Interviewer: How does a binder grip a largely helical surface where acidic side chains sit among aromatic and aliphatic ones? That is the problem posed by our target, a dinitrogenase iron-molybdenum cofactor biosynthesis domain-containing protein from Bacteroidota.

The target is: MKRAISALNCQIDEIIAPLFYKCRMFCIHDSELGRANYYENPYFKKSEGYEEDLVDWIVTHGVEEAYSMRFRPKVRALLEAANIKVVELPDQDRSVEEVIESFES

The starting nanobody is: QVQLQESGGGLVQAGGSLRLSCAASGTISSFNAMGWYRQAPGKERELVAGIVRSGTTTYADSVKSRFTISRDNAKNTVYLQMNSLKPEDTAVYYCAAYLRGPILTTYWGQGTQVTVSS

Predicted starting complex, target first:
């Protein structure tokens, strides 16, 4: 299973980015391989209106679940229409590593 | 019924090049995204490259600067130009296409073998 986590940078011990759409990076964790890879968000510096493009880009990675503190309504709807489960995390400082550790429960 | 057919695979010497093509048949005029995946013996299938309708791309780190994905929206075709091939690139290469509707539908090709000899 592949899960996307909004990220501030490529450091696994850094706190997650609070907003899925406007985050600098995504961490994509593959639970079958036990590995995480980081990708720059190609839409981080773009103006509004790239929500479909972002979700389409996420889909090319084979993502099944999306993790962040907040999702804008349009982004949530697009993810759900792509059969991607939206998981809103508590508004508290958790690292990418802490979120990944929660997948094992 | 949408079907994807890969072509352009084969045997090539290390340092060589191949160009893969994936053509869609059916009535679909434009996919939201297309991509290439590969699977080597005993390994999980992995992303090689992806491209959305507007042209934004992504690449696996292992193939950056060597591989180029492109698409022809009018032909519903995606291409993978593979340069500076290494034995580690040996795999079955699969085309994927994604169509947004009320739900997102994913289509897969049959795969094409790429073998890179030393």
């Amino acid at each position: 299973m592949k899960r996307a986590i909004s990220a501030l940078n490529c450091q696994i011990d850094e706190i997650i980015a609070p907003l899925f759409y406007k985050c600098r990076m995504f961490c994509i964790h593959d639970s079958e391989l036990g590995r995480a890879n980081y990708y720059e968000n190609p839409y981080f510096k773009k103006s509004e209106g790239y929500e479909e493009d972002l979700v389409d880009w996420i889909v090319t990675h084979g993502v099944e679940e999306a993790y962040s503190m907040r999702f804008r309504p349009k982004v949530r709807a697009l993810l759900e229409a792509a059969n991607i489960k939206v998981v809103e995390l508590p508004d508290q400082d958790r690292s990418v590593e802490e979120v990944i550790e929660s997948f094992e429960s | 019924q949408v079907q994807l057919q890969e072509s352009g695979g084969g045997l090539v010497q290390a340092g060589g090049s191949l160009r893969l093509s994936c053509a869609a048949s059916g009535t679909i005029s434009s996919f939201n995204a297309m991509g290439w995946y590969r699977q080597a013996p005993g390994k999980e299938r992995e992303l090689v490259a992806g491209i959305v309708r507007s042209g934004t791309t992504t690449y696996a780190d292992s193939v950056k600067s060597r591989f180029t994905i492109s698409r022809d929206n009018a032909k519903n075709t995606v291409y993978l130009q593979m340069n500076s091939l290494k034995p580690e690139d040996t795999a079955v290469y699969y085309c994927a296409a994604y169509l947004r509707g009320p739900i997102l539908t994913t289509y897969w090709g049959q795969g094409t073998q790429v073998t890179v000899s030393s």

Designer: The structures and outcomes here come from a structural model, so they are plausible but unverified predictions. Numbering runs sequentially along each chain.

In the binder's framework, Y37 hydrogen-bonds to the backbone of target T60, and L47 rests on target T60 and H61. CDR2 covers target P42, Y43, D56, W57 and H61. In CDR3, R100 forms a salt bridge with target D56, while Y98 and L104 meet target V59.

Interviewer: What does L99->R do in CDR3?

Designer: Predicted binding is greatly reduced. Neither side chain holds a lasting contact with the target, so the interface doesn't explain the loss. The starting design remains the incumbent, the best so far.

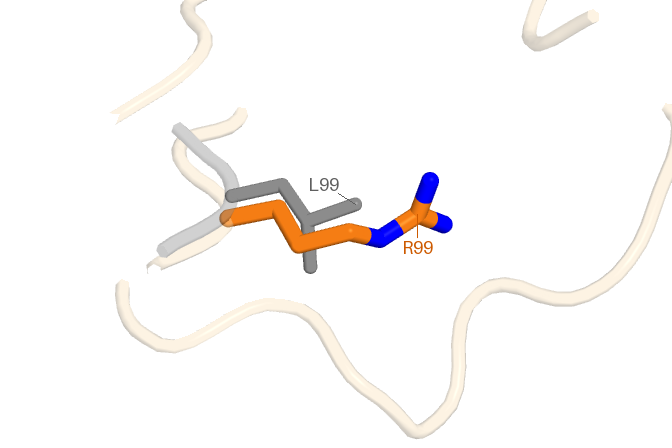
L99->R is shown with no target residue near enough to draw; close-ups have the old side chain gray, the new one orange and target residues blue. Here and below, any dashes link polar atoms that lie close in one sampled model; the text follows the consensus of the predictions, so the two can differ.

Interviewer: And N32->Q in CDR1?

Designer: It is disfavored by the calculation. Asparagine only grazes target D56, whereas the longer glutamine lies against it. Added contact alone is evidently no guarantee of improvement.

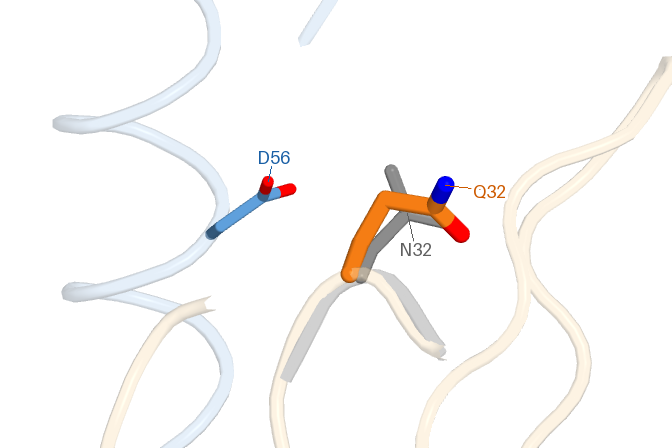
N32->Q is shown beside target D56.

Interviewer: What about G50->F in CDR2?

Designer: That variant is a far poorer predicted binder. Glycine sits just within reach of target T60, and with phenylalanine the model cannot place the binder reliably. There may be no room for a ring.

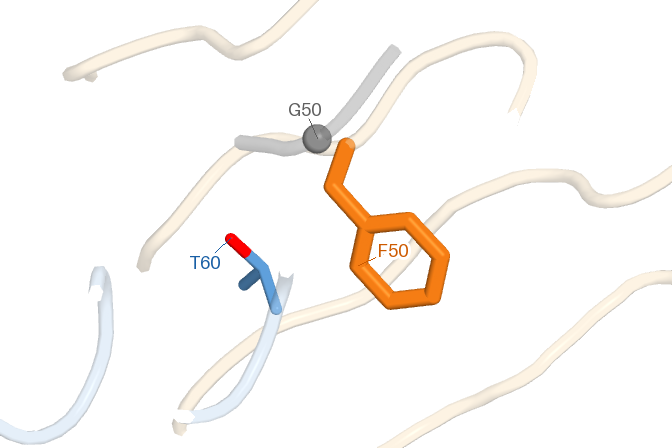
G50->F is shown with target T60.

Interviewer: How does T106->P fare in CDR3?

Designer: It is predicted to be very harmful. Threonine has no stable target contact, yet the binding mode becomes uncertain. Proline restricts the backbone and removes its amide hydrogen, which could distort the loop.

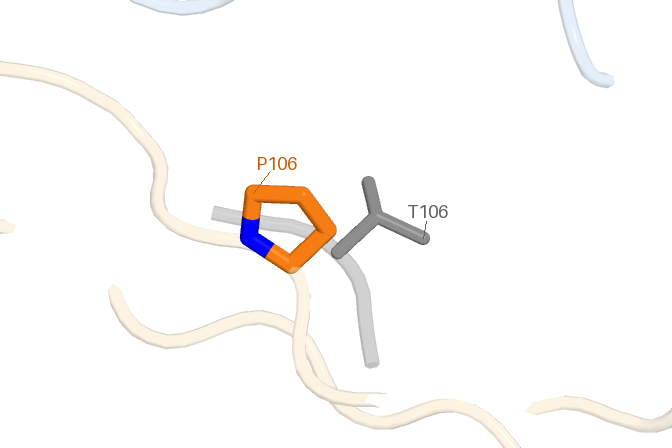
T106->P is shown with no target residue in drawing range.

Interviewer: And M34->Y in CDR1?

Designer: It is expected to reduce affinity. Both residues merely brush target T60. Binder T58 gains a hydrogen bond to target W57, so the contacts leave the decline unexplained.

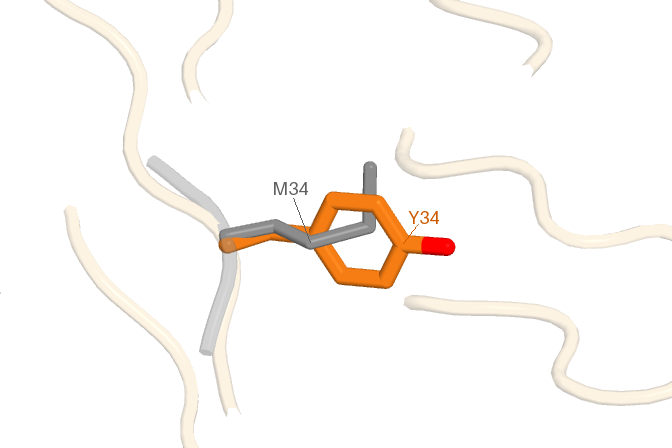
M34->Y is shown without any nearby target residue.

Interviewer: What happens with S54->P in CDR2?

Designer: The calculation strongly disfavors it. Serine lightly touches target D53, while the proline variant finds no convincing placement. The loop may need a backbone shape that proline cannot adopt.

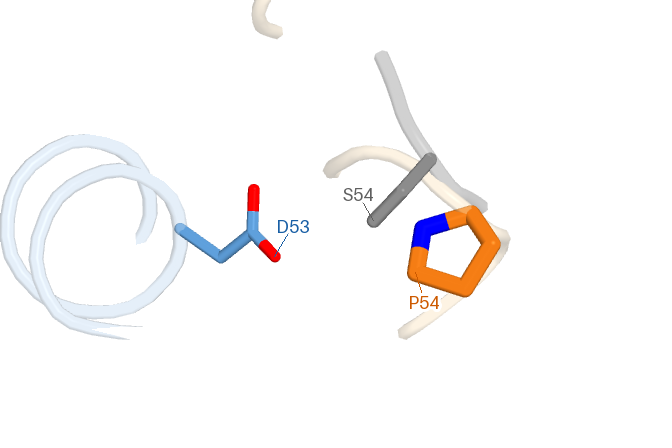
S54->P is shown beside target D53.

Interviewer: And T58->F, in the same CDR?

Designer: Predicted binding is sharply reduced. Threonine fits against target W57 and H61, and phenylalanine leaves the complex poorly defined. The ring is probably too bulky for that space.

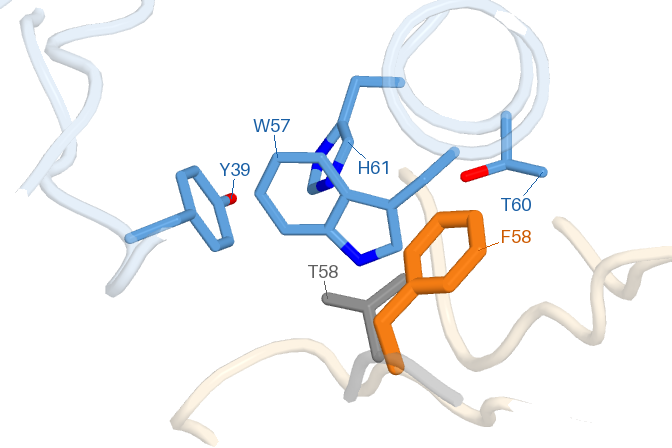
T58->F is laid onto the incumbent's pose, with target Y39, W57, T60 and H61.

Interviewer: What does Y98->K do in CDR3?

Designer: It is expected to reduce affinity greatly. Tyrosine lies against target V59, and with lysine no dependable arrangement emerges. A flexible, charged chain seems a poor partner for valine.

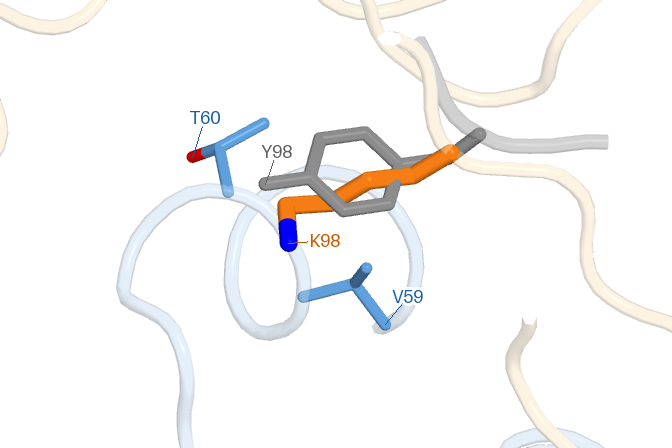
Y98->K is laid onto the incumbent's pose, with target V59 and T60.

Interviewer: And Y98->M?

Designer: This too is a much poorer predicted binder. The ring that meets target V59 is gone, and the placement is again uncertain. Methionine is nonpolar, which suggests that hydrophobicity alone is insufficient here.

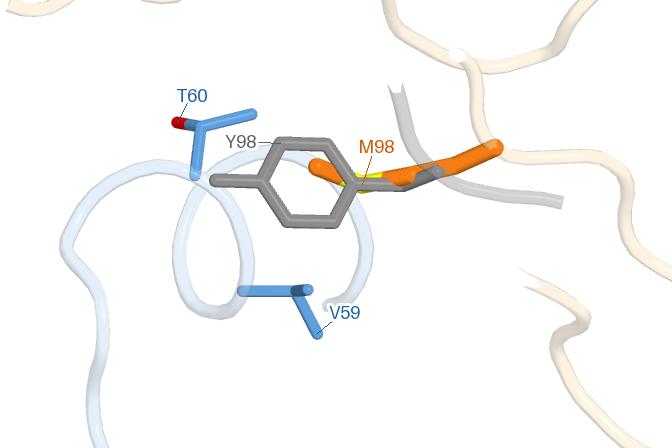
Y98->M is shown with target V59 and T60.

Interviewer: What about S54->D in CDR2?

Designer: Predicted binding is improved. Where serine only skims target D53, aspartate lies against both D53 and Y43 and hydrogen-bonds to the latter. Binder V52 also gains contact with target D53. Neighboring carboxylates should repel, but the new bond and closer fit apparently outweigh that. This variant becomes the incumbent.

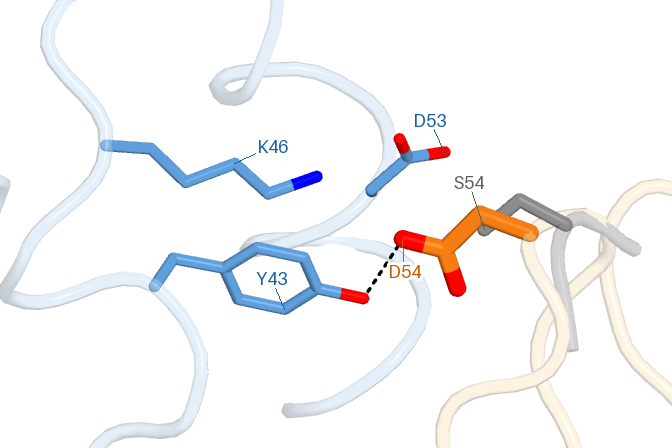
S54->D is shown with target Y43, K46 and D53.

Interviewer: From there, what does D54->V do?

Designer: It is predicted to be very harmful. Valine still meets target D53, but its side chain cannot hydrogen-bond and loses target Y43. Packing also lapses between binder V52 and target D53, and between binder R100 and target L78. Relieving the charge repulsion seems too little compensation.

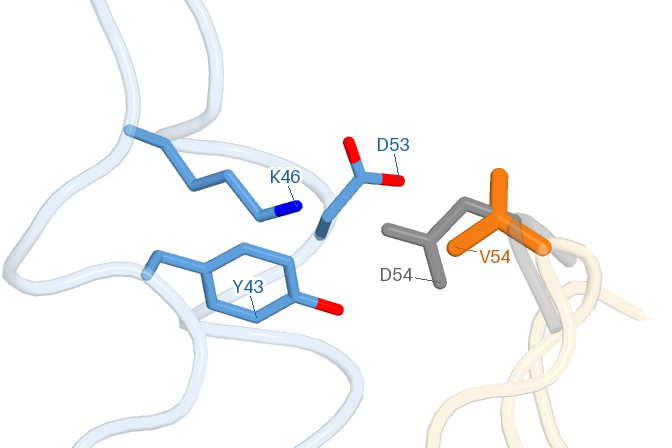
D54->V is shown with target Y43, K46 and D53.

Interviewer: How does Y98->F fare in CDR3?

Designer: It is expected to enhance affinity greatly. Phenylalanine keeps the contact with target V59 and adds target T60, while binder T58 settles against target W57. Given the lysine and methionine results, I infer that this spot suits a flat ring, and that the ring fits better without a hydroxyl. The incumbent now carries S54->D + Y98->F.

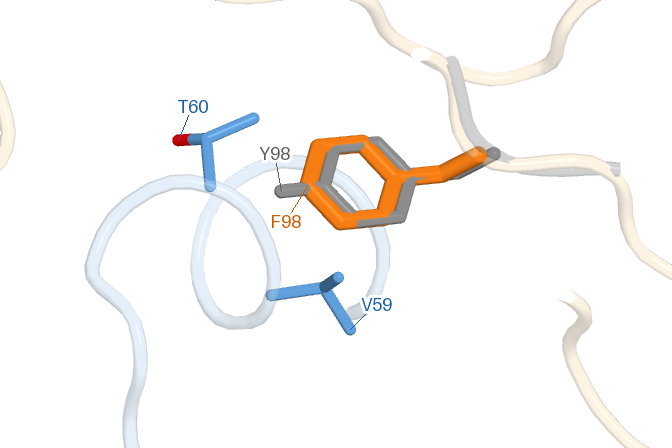
Y98->F is shown with target V59 and T60.

Interviewer: And A33->N in CDR1?

Designer: The calculation disfavors it. Alanine scarcely reaches target D56 and T60, whereas asparagine hydrogen-bonds to T60 and the backbone of D56. Binder R100 gains a salt bridge with target E52 but leaves target L78, and binder F98 loses target T60. The new polar contacts may not repay the lost packing.

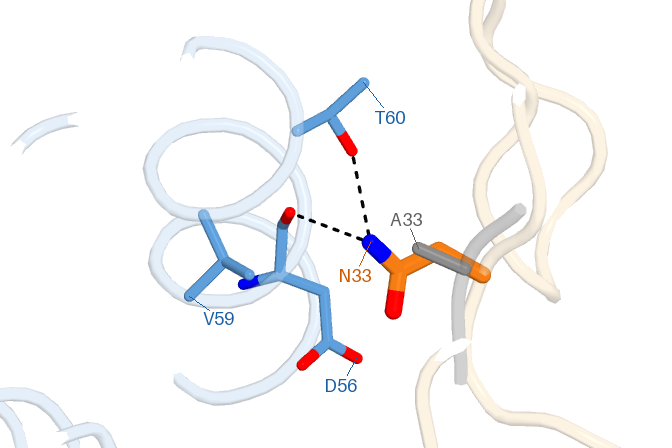
A33->N is shown with target D56, V59 and T60.

Interviewer: What about D54->M in CDR2?

Designer: Predicted binding is much reduced. Methionine loses target Y43 and hardly reaches target D53, which binder V52 also lets go. A salt bridge appears between binder R100 and target E52, but seemingly cannot replace what aspartate provides.

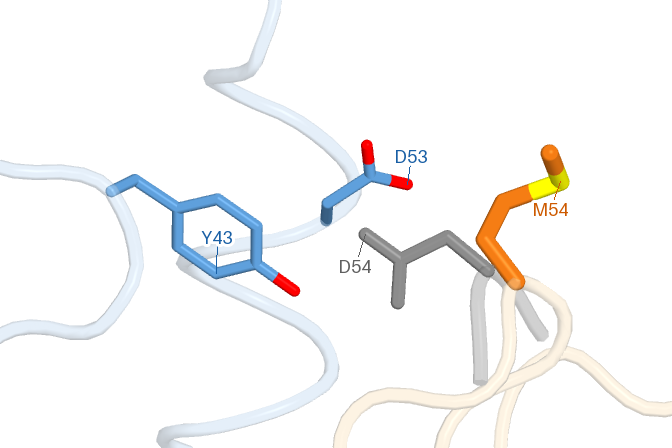
D54->M is shown with target Y43 and D53.

Interviewer: And T58->D?

Designer: That gives a poorer predicted binder. In the incumbent, threonine nestles against target W57 and H61 and hydrogen-bonds to H61. Aspartate hydrogen-bonds to both but gives up the packing. Stripping water from its charge may be a further cost.

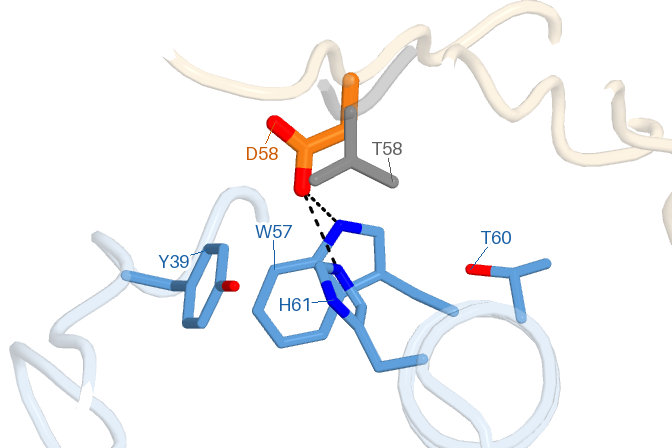
T58->D is shown with target Y39, W57, T60 and H61.

Interviewer: What does L104->N do in CDR3?

Designer: It is strongly disfavored by the calculation. Leucine covers target V59 and A82, and its backbone hydrogen-bonds to that of target A81. Asparagine still bonds to the A81 backbone but loses the nonpolar contacts. Elsewhere, binder F98 trades target T60 for D56, binder T58 loses its bond to target H61, and binder R100 leaves target L78. Leucine may therefore steady the wider interface.

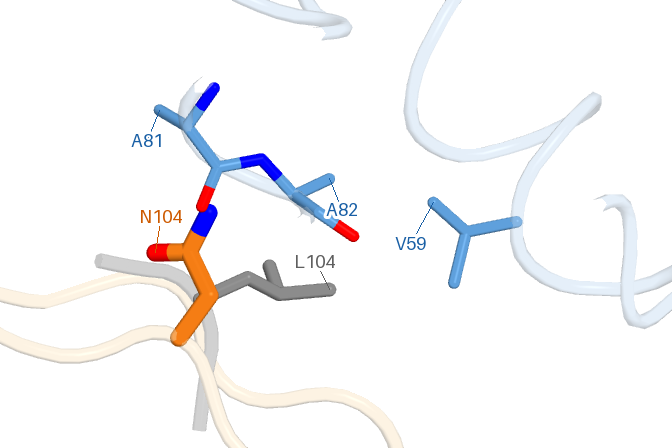
L104->N is shown with target V59, A81 and A82.

Interviewer: How about M34->F in CDR1?

Designer: It is predicted to be harmless, with binding about unchanged. Like methionine, phenylalanine makes only glancing contact with target T60. The incumbent keeps methionine.

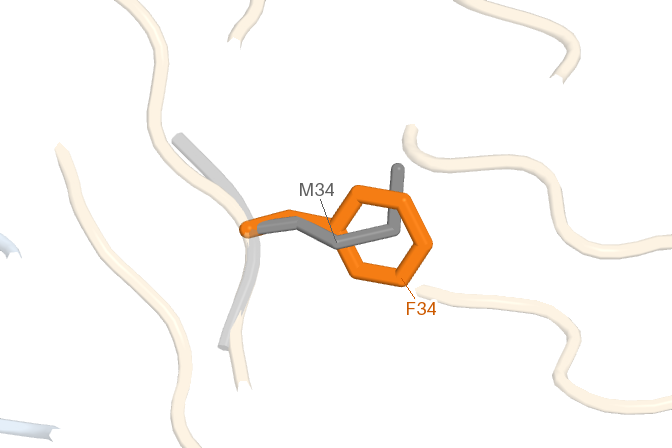
M34->F is shown with no target residue close enough to include.

Interviewer: And D54->F in CDR2?

Designer: This substitution is expected to reduce affinity. Phenylalanine loses target Y43 and only brushes target D53. Binder E44, V52 and R100 lose packing against target E32, D53 and L78 respectively, though R100 gains a salt bridge with target E52. The missing hydrogen bond probably matters again, but the contacts don't explain why the penalty is milder than with valine or methionine.

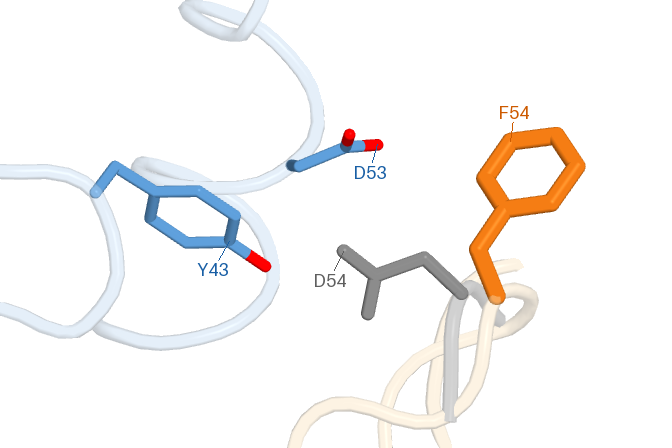
D54->F is shown with target Y43 and D53.

Interviewer: Which design comes out best overall?

Designer: The one carrying S54->D + Y98->F, a far better predicted binder than the start, with a confidently modelled interface.

Its sequence is: QVQLQESGGGLVQAGGSLRLSCAASGTISSFNAMGWYRQAPGKERELVAGIVRDGTTTYADSVKSRFTISRDNAKNTVYLQMNSLKPEDTAVYYCAAFLRGPILTTYWGQGTQVTVSS

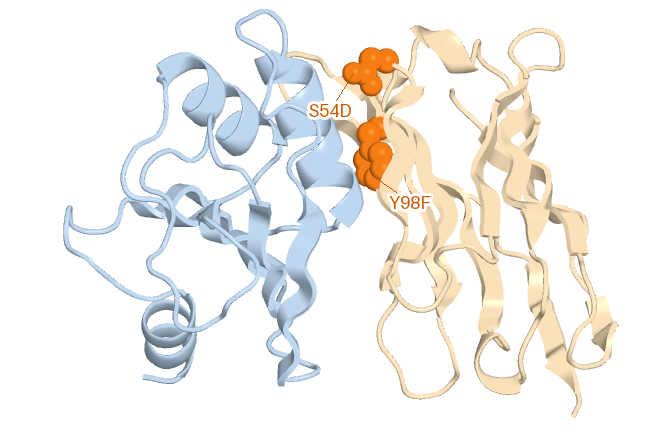
The whole final complex is shown with the target pale blue, the binder pale orange and the side chains from S54->D + Y98->F as orange spheres.

Interviewer: So what does this target want from a binder?

Designer: The predictions favor nonpolar cover around target V59, with phenylalanine at binder position 98 and leucine at 104. In CDR2, they favor aspartate at 54, hydrogen-bonding to target Y43 despite the nearby acid, and a compact threonine at 58 against target W57 and H61. Binder Y37, L47, V52, T56 and R100 also support the modelled interface, though no variant tests them.

The predictions argue against bulk at binder positions 50 and 58, proline at 54 and 106, nonpolar replacements at 54, losing the ring at 98, and arginine at 99. None of the CDR1 substitutions improves predicted binding. Extra hydrogen bonds that come at the expense of packing, as with asparagine at 33 or aspartate at 58, are also disfavored.